Side-chain swaps in a nanobody designed against PurS

The target is phosphoribosylformylglycinamidine synthase subunit PurS from Clostridia.

Target sequence: MFEARIYISLKKGILDLEGKTVKHGLKSLGYDQVEDVKTGKYLVLTLSTADRSAAEQAVEEMCEKLLVNKVMEEYTFELREVEE

Starting nanobody, numbered sequentially along the chain rather than by an antibody scheme: QVQLVESGGGSVQAGGSLRLSCAASGNTFSIVTLGWFRQAPGKEREGVAALRPRNGATYYADSVKGRFTVSLDNAKNTVYLQMNSLKPEDTALYYCAASTIYRPDLEPLESTVSYWGQGTQVTVSA

Predicted structure:
Amino acid sequence: MFEARIYISLKKGILDLEGKTVKHGLKSLGYDQVEDVKTGKYLVLTLSTADRSAAEQAVEEMCEKLLVNKVMEEYTFELREVEE
Amino acid sequence: QVQLVESGGGSVQAGGSLRLSCAASGNTFSIVTLGWFRQAPGKEREGVAALRPRNGATYYADSVKGRFTVSLDNAKNTVYLQMNSLKPEDTALYYCAASTIYRPDLEPLESTVSYWGQGTQVTVSA
């Protein structure tokens, strides 16, 4: 069994409206040292896949087909073998 | 933990060839990308070539395309960099690198490197 930890963020140059709003809020609370805030999605998948190569391919396909908006977003992931 | 040990560096004349080797040992099952970086004197370290073990996909920097070939021997857990038609500007310290972080873009990115080798010197004289 594998656990996939998937990190999804906006591509460089795409406006992060949530990040801008959070930065504004932090500055209003007195945290003027905040230069930038970026937001993203974090997904944790548990897979019953038998081997690491198959798990890697499956997670790549899930990201390309559903989990990631390839026009506006980019992603990385890590796989960890976990006990069943 | 993964250990990477480079070999095969040395001095050659322009137009010559060298093959670098990088033997990987330890817990290598988690490696999703193997690659090579280089650092010339006075320059930033740059990605040269990379290979994805799962499907054999490769990447080459524009400066080395057609001259360098990266390959993997799974039985030996060894990645190779075949360097042909070498130029003086290829003179650099070459580093083997391995990553456990999957990226769809295979272009090497230092911030995602999990393990580095010690480096092997390549010197190309005019």

All structures and outcomes described here are computed predictions, and none is an experimental measurement.

Step 1 makes the swap R54T in the binder's CDR2. R54 lies against the target's helix residues S53, E56 and Q57 and forms salt bridges with E56 and E60. Predicted affinity decreases sharply. The variant cannot be placed reliably on the target, so T54 has no contacts to describe. Threonine is short and uncharged, and it probably cannot replace an arginine that spans two glutamates one helical turn apart.

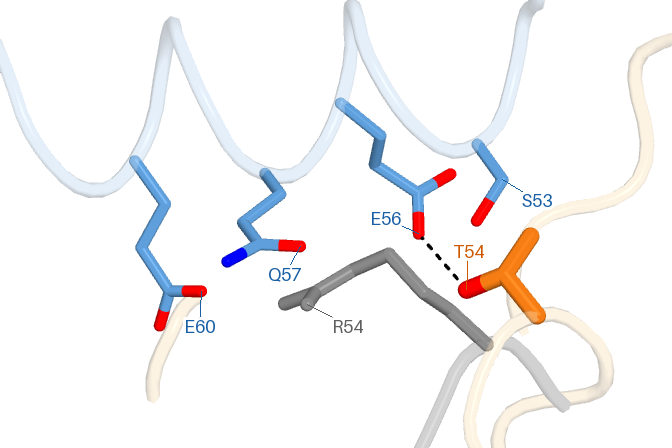
R54T near target S53, E56, Q57 and E60, with the old side chain in gray, the new one in orange and target residues in blue. Only one of the repeated predictions is pictured each time, with dashes for its possible hydrogen bonds; a bond that most other predictions lack is treated as absent in the text.

Step 2 applies R54L/T100A/I101P/P104I to the starting design. Besides the helix-bound R54, this alters three CDR3 residues facing a target strand: T100 grazes F77 and E78, I101 rests on T76 and E78, and P104 rests on Y75. The result is a large decrease in predicted affinity, and no dependable binding mode emerges. Leucine cannot form salt bridges, and moving a proline within CDR3 could reshape the loop, but the four effects cannot be separated.

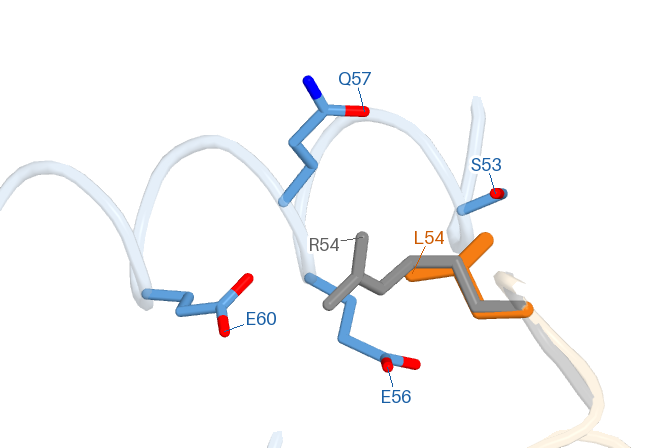
R54L, overlaid on the earlier design's pose, with target S53, E56, Q57 and E60.

Step 3 tests R54Y alone, replacing the arginine that pairs with target E56 and E60. Predicted affinity falls steeply, and the position of the nanobody on the target becomes uncertain. Tyrosine is large and can donate a hydrogen bond, but it has no positive charge. Bulk and polarity alone seem insufficient beside this acidic stretch of helix.

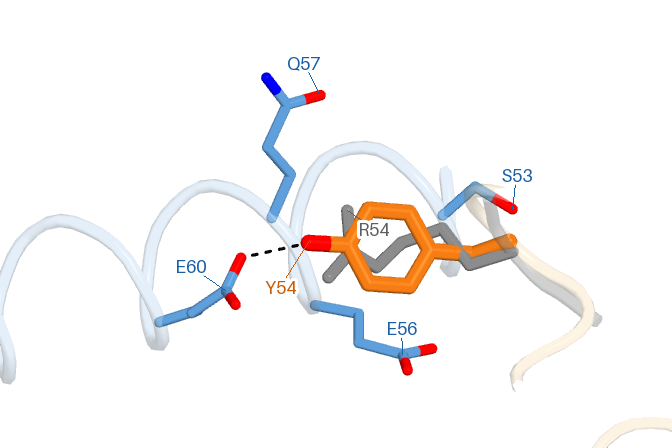
R54Y with target S53, E56, Q57 and E60.

In step 4 the swap is R52H in CDR2. The binder's R52, distinct from the target residue of the same name, makes only marginal contact with target E56. Predicted affinity nevertheless decreases greatly, with no well-defined complex. So light a contact hardly explains the loss. The arginine may supply useful positive charge near the glutamates, which a shorter, mostly neutral histidine would not, or it may support the binder's own loops.

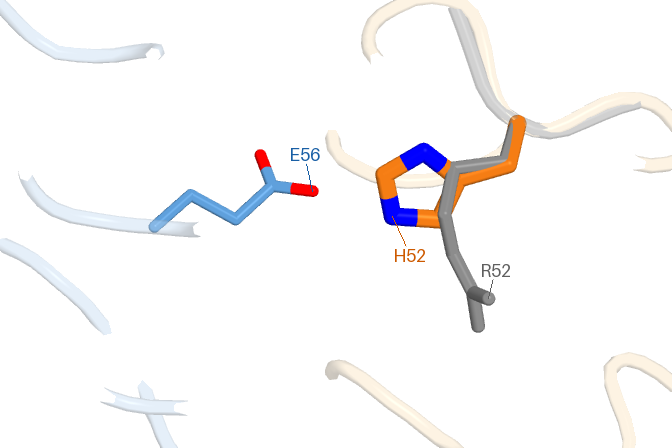
Binder R52H, overlaid on the earlier design's pose, with target E56.

Step 5 introduces T100R in CDR3, where the threonine only brushes target F77 and E78. Predicted affinity decreases. R100 does lie against E78 and forms a salt bridge with it, so the new contacts do not account for the outcome. One possibility is that an exposed ion pair gains too little to repay the cost of confining a long, flexible side chain.

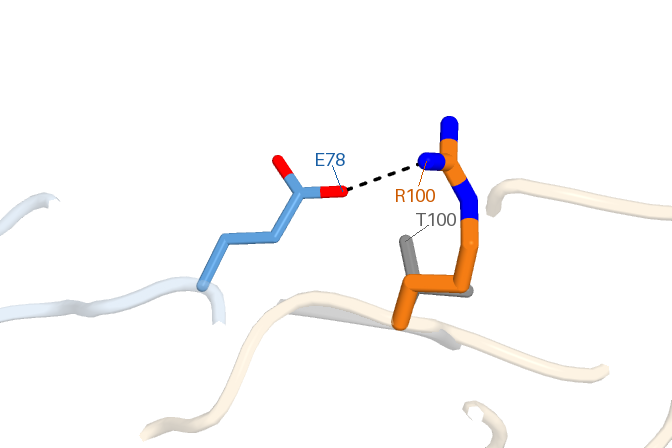
T100R with target E78.

Step 6 makes the swap S30R in CDR1, at a serine in faint contact with the target's R52. A large decrease in predicted affinity follows, and the variant finds no trustworthy placement. The swap would put a bigger, positively charged residue beside a target arginine, so crowding or repulsion is a plausible cause.

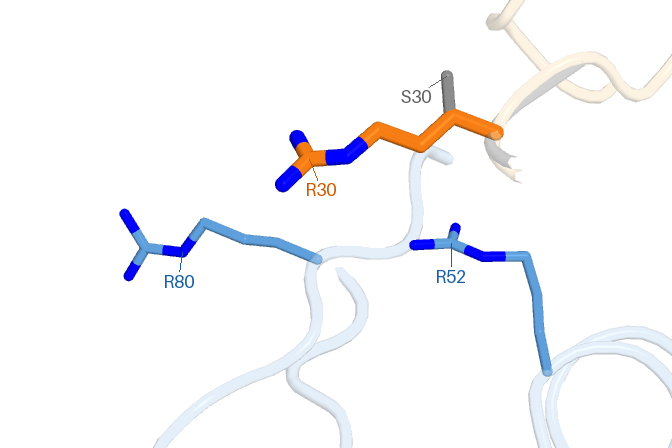
S30R, overlaid on the earlier design's pose, with target R52 and R80.

Step 7 tries R54K, keeping the positive charge at the position that bridges target E56 and E60. Predicted affinity decreases strongly, and the docking is too uncertain to assign contacts. Charge alone is apparently not enough. Lysine ends in a single amino group, whereas the broad guanidinium group of arginine is better able to engage two carboxylates at once.

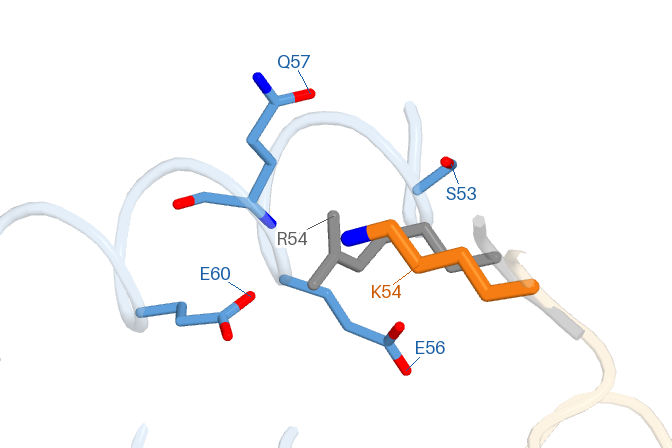
R54K with target S53, E56, Q57 and E60.

Step 8 makes the swap Y102F in CDR3. Y102 sits between the target's helix and strand, touching E56, E60, Y75 and F77. It also forms a hydrogen bond to E60 and a backbone-to-backbone hydrogen bond with F77. Predicted affinity increases, and this variant becomes the running best. F102 keeps all four neighbors and the backbone bond, giving up only the bond to E60, while binder R103 gains contact with target T76. The ring therefore seems to be the useful part. The hydroxyl may cost more to remove from water than its hydrogen bond returns.

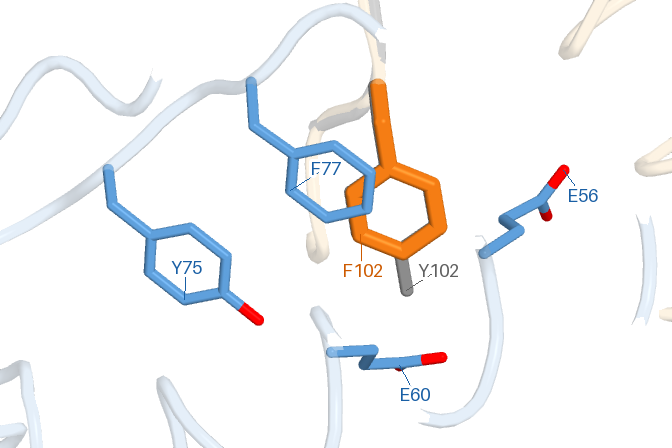
Y102F with target E56, E60, Y75 and F77.

Step 9 adds R52T to the design carrying F102, replacing the binder arginine at the edge of target E56. Predicted affinity drops far below that of the running best, and no reliable arrangement of the two proteins is found. Histidine and threonine differ greatly in shape yet give the same result. This suggests that the length or charge of arginine matters more than its sparse contacts imply.

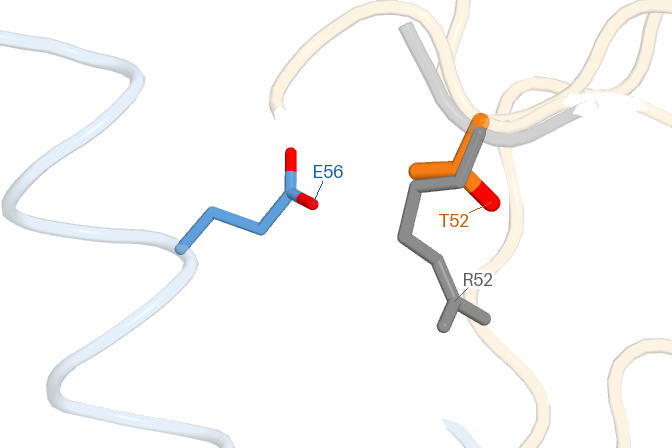
Binder R52T, overlaid on the earlier design's pose, with target E56.

Step 10 tests F29Q in CDR1, where F29 meets the target's R52 through a backbone hydrogen bond. The swap increases predicted affinity and is carried forward with Y102F. Q29 keeps the same bond, and the contact between binder R103 and target T76 disappears. These contacts do not explain the gain. Since the phenyl ring had no steady partner on the target, a polar side chain may simply suit the position better or let the loop settle more favorably.

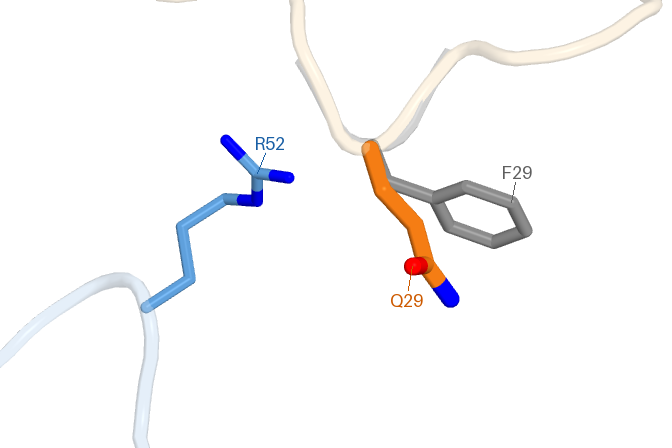
F29Q with target R52.

Step 11 makes the swap V32F in CDR1, at a valine that just reaches target E56. Predicted affinity is essentially unchanged, and the swap is set aside. F32 lies against E56, F77 and L79, extending from the helix to hydrophobic residues of the strand. At the same time, target E78 loses a hydrogen bond from binder T100 and its contact with binder I101. The added packing may be offset by these losses.

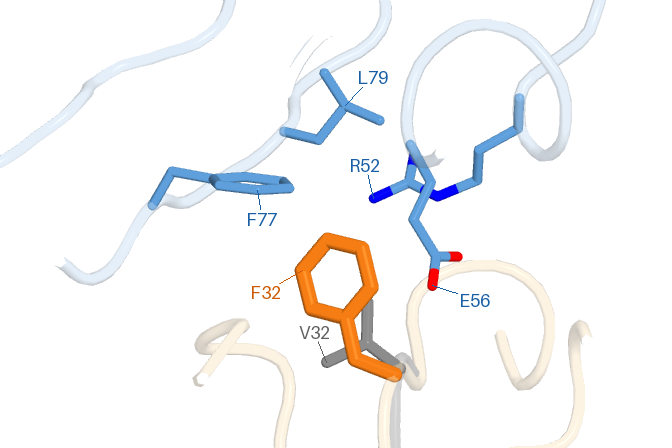
V32F with target R52, E56, F77 and L79.

Step 12 applies T28V/V32F/A57K/L109D to the design carrying Q29 and F102. V32 lightly touches target E56, while T28 in CDR1, A57 in CDR2 and L109 in CDR3 have no steady contact with the target. Predicted affinity increases, and all four swaps enter the running best. F32 again meets E56, F77 and L79, and the same two interactions with E78 are lost. V28, K57 and D109 make no lasting target contact. Because V32F alone makes no real difference, the gain appears to need at least one of the other three, perhaps through loop shape or long-range electrostatics. The contacts do not show which.

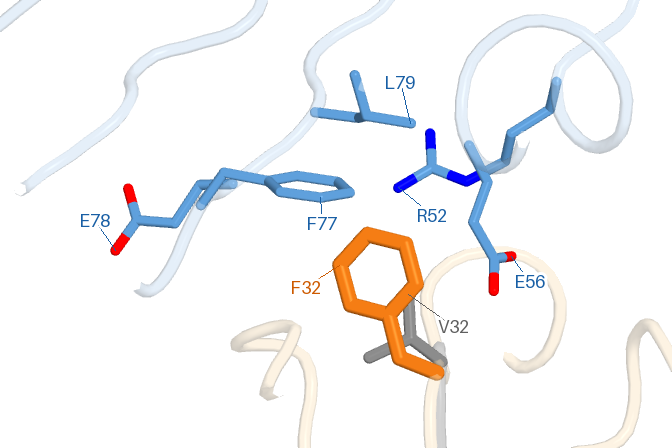
V32F with target R52, E56, F77, E78 and L79.

Step 13 combines R54Y/T100D/I101M/F102Y. In the running best, R54 bridges target E56 and E60, T100 skims F77 and E78, I101 rests on T76, and F102 contacts E56, E60, Y75 and F77. Predicted affinity decreases by a wide margin. Y54 touches E56 and Q57 and hydrogen-bonds to E60, but both salt bridges are gone. D100 remains in weak contact with F77 and E78, placing a negative charge near a glutamate, and M101 meets target Y7 instead of T76. Y102 keeps the backbone bond and regains the hydrogen bond to E60, but loses contact with E56. Earlier steps favor arginine over tyrosine at 54 and phenylalanine over tyrosine at 102, so both swaps probably contribute, although their shares are unknown.

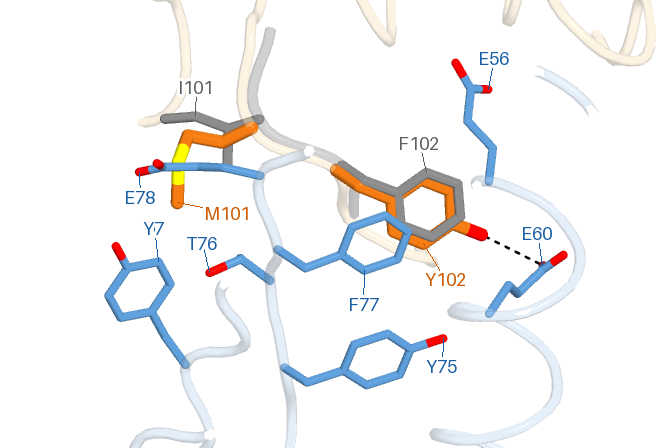
F102Y and I101M with target Y7, E56, E60, Y75, T76, F77 and E78.

Step 14 makes the swaps S30W/F32S/F102M/P104W. Beforehand, S30 grazes the target's R52, F32 lies against E56, F77 and L79, F102 sits between helix and strand, and P104 rests on Y75. The outcome is a large decrease in predicted affinity, despite many new contacts. W30 touches target F2, R52, L79 and E81 and forms a backbone hydrogen bond to that arginine. W104 touches K11, E74 and Y75, with a hydrogen bond to E74 and a backbone-to-backbone bond with Y75. Binder R52 gains a salt bridge with E60, and binder R103 again reaches T76.

In the center of the site, however, S32 trades hydrophobic packing for hydrogen bonds to target R52 and E56. M102 keeps E60, F77 and the backbone bond but loses E56 and Y75. Additions at the rim may be unable to make up for removing two central aromatic rings, though no single swap can be blamed.

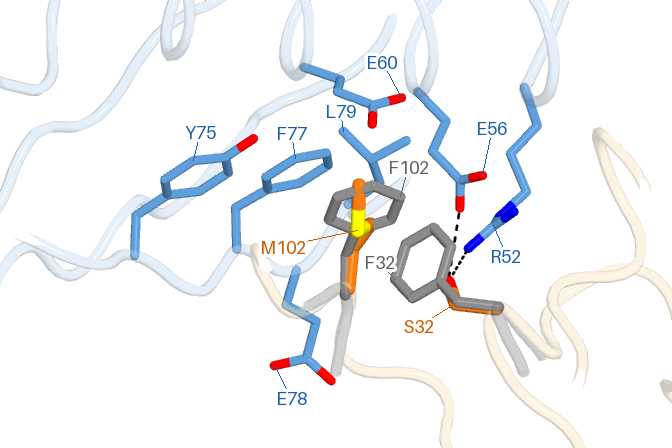
F102M and F32S with target R52, E56, E60, Y75, F77, E78 and L79.

Step 15 tests R54K in the running best, where R54 still touches target S53, E56 and Q57 and pairs with both E56 and E60. Once more, predicted affinity decreases sharply. K54 retains only the salt bridge with E56. Binder F32 also loses contact with L79 and binder F102 with E56, although I101 regains E78. This supports the inference that arginine's grip on both glutamates helps seat the neighboring aromatic residues.

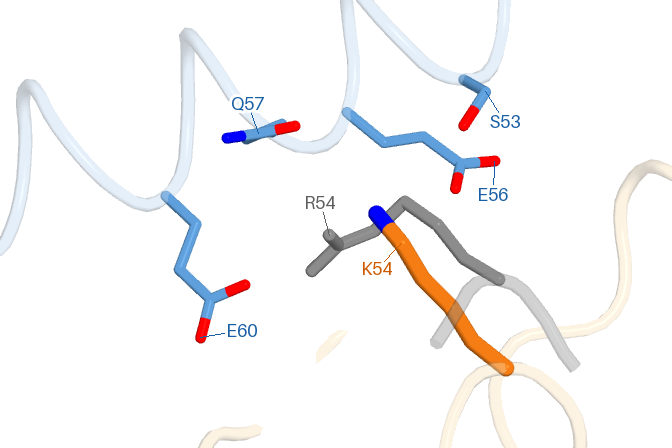
R54K with target S53, E56, Q57 and E60.

Step 16 makes the swap F102L, replacing the ring that contacts target E56, E60, Y75 and F77 and whose backbone bonds to F77. Predicted affinity is far lower, and the variant has no convincing binding mode. Leucine is hydrophobic but smaller and branched, so it probably cannot fill the space between helix and strand as a flat ring does.

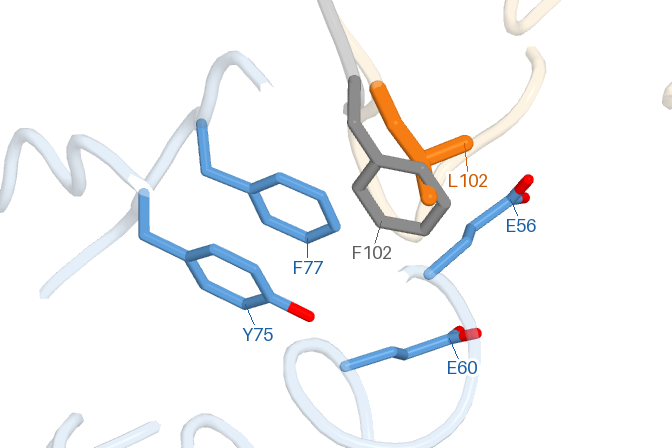
F102L, overlaid on the earlier design's pose, with target E56, E60, Y75 and F77.

The best design overall comes from step 12 and carries T28V/F29Q/V32F/A57K/Y102F/L109D. Its predicted affinity is much higher than that of the starting nanobody, and its interface is modelled with confidence.

Final sequence: QVQLVESGGGSVQAGGSLRLSCAASGNVQSIFTLGWFRQAPGKEREGVAALRPRNGKTYYADSVKGRFTVSLDNAKNTVYLQMNSLKPEDTALYYCAASTIFRPDLEPDESTVSYWGQGTQVTVSA

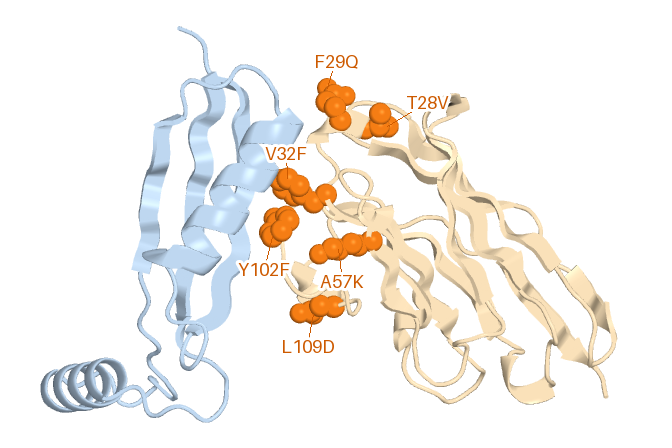
The final complex, with the target in pale blue, the binder in pale orange and side chains that differ from the start as orange spheres.

The predictions favor a binder that engages both the target's acidic helix and the adjacent strand. On the helix, they favor arginine at binder position 54, bridging E56 and E60, and arginine at binder position 52, which pairs with E56 in the final design. Between helix and strand, they favor phenylalanine at 102, with its ring against E56, E60, Y75 and F77 and its backbone bonded to F77. Binder I101 and P104 cover target T76 and Y75, though neither is varied alone. In CDR1, glutamine is preferred to phenylalanine at 29 and keeps the backbone bond to the target's R52. Phenylalanine at 32 reaches F77 and L79, but accompanies a predicted gain only alongside T28V/A57K/L109D.

The predictions disfavor replacing either CDR2 arginine, even with lysine at 54, as well as putting leucine at 102 or arginine at 30 or 100. They also caution against judging a design by added contacts, since a new salt bridge or bulky residues at the rim can accompany lower predicted affinity.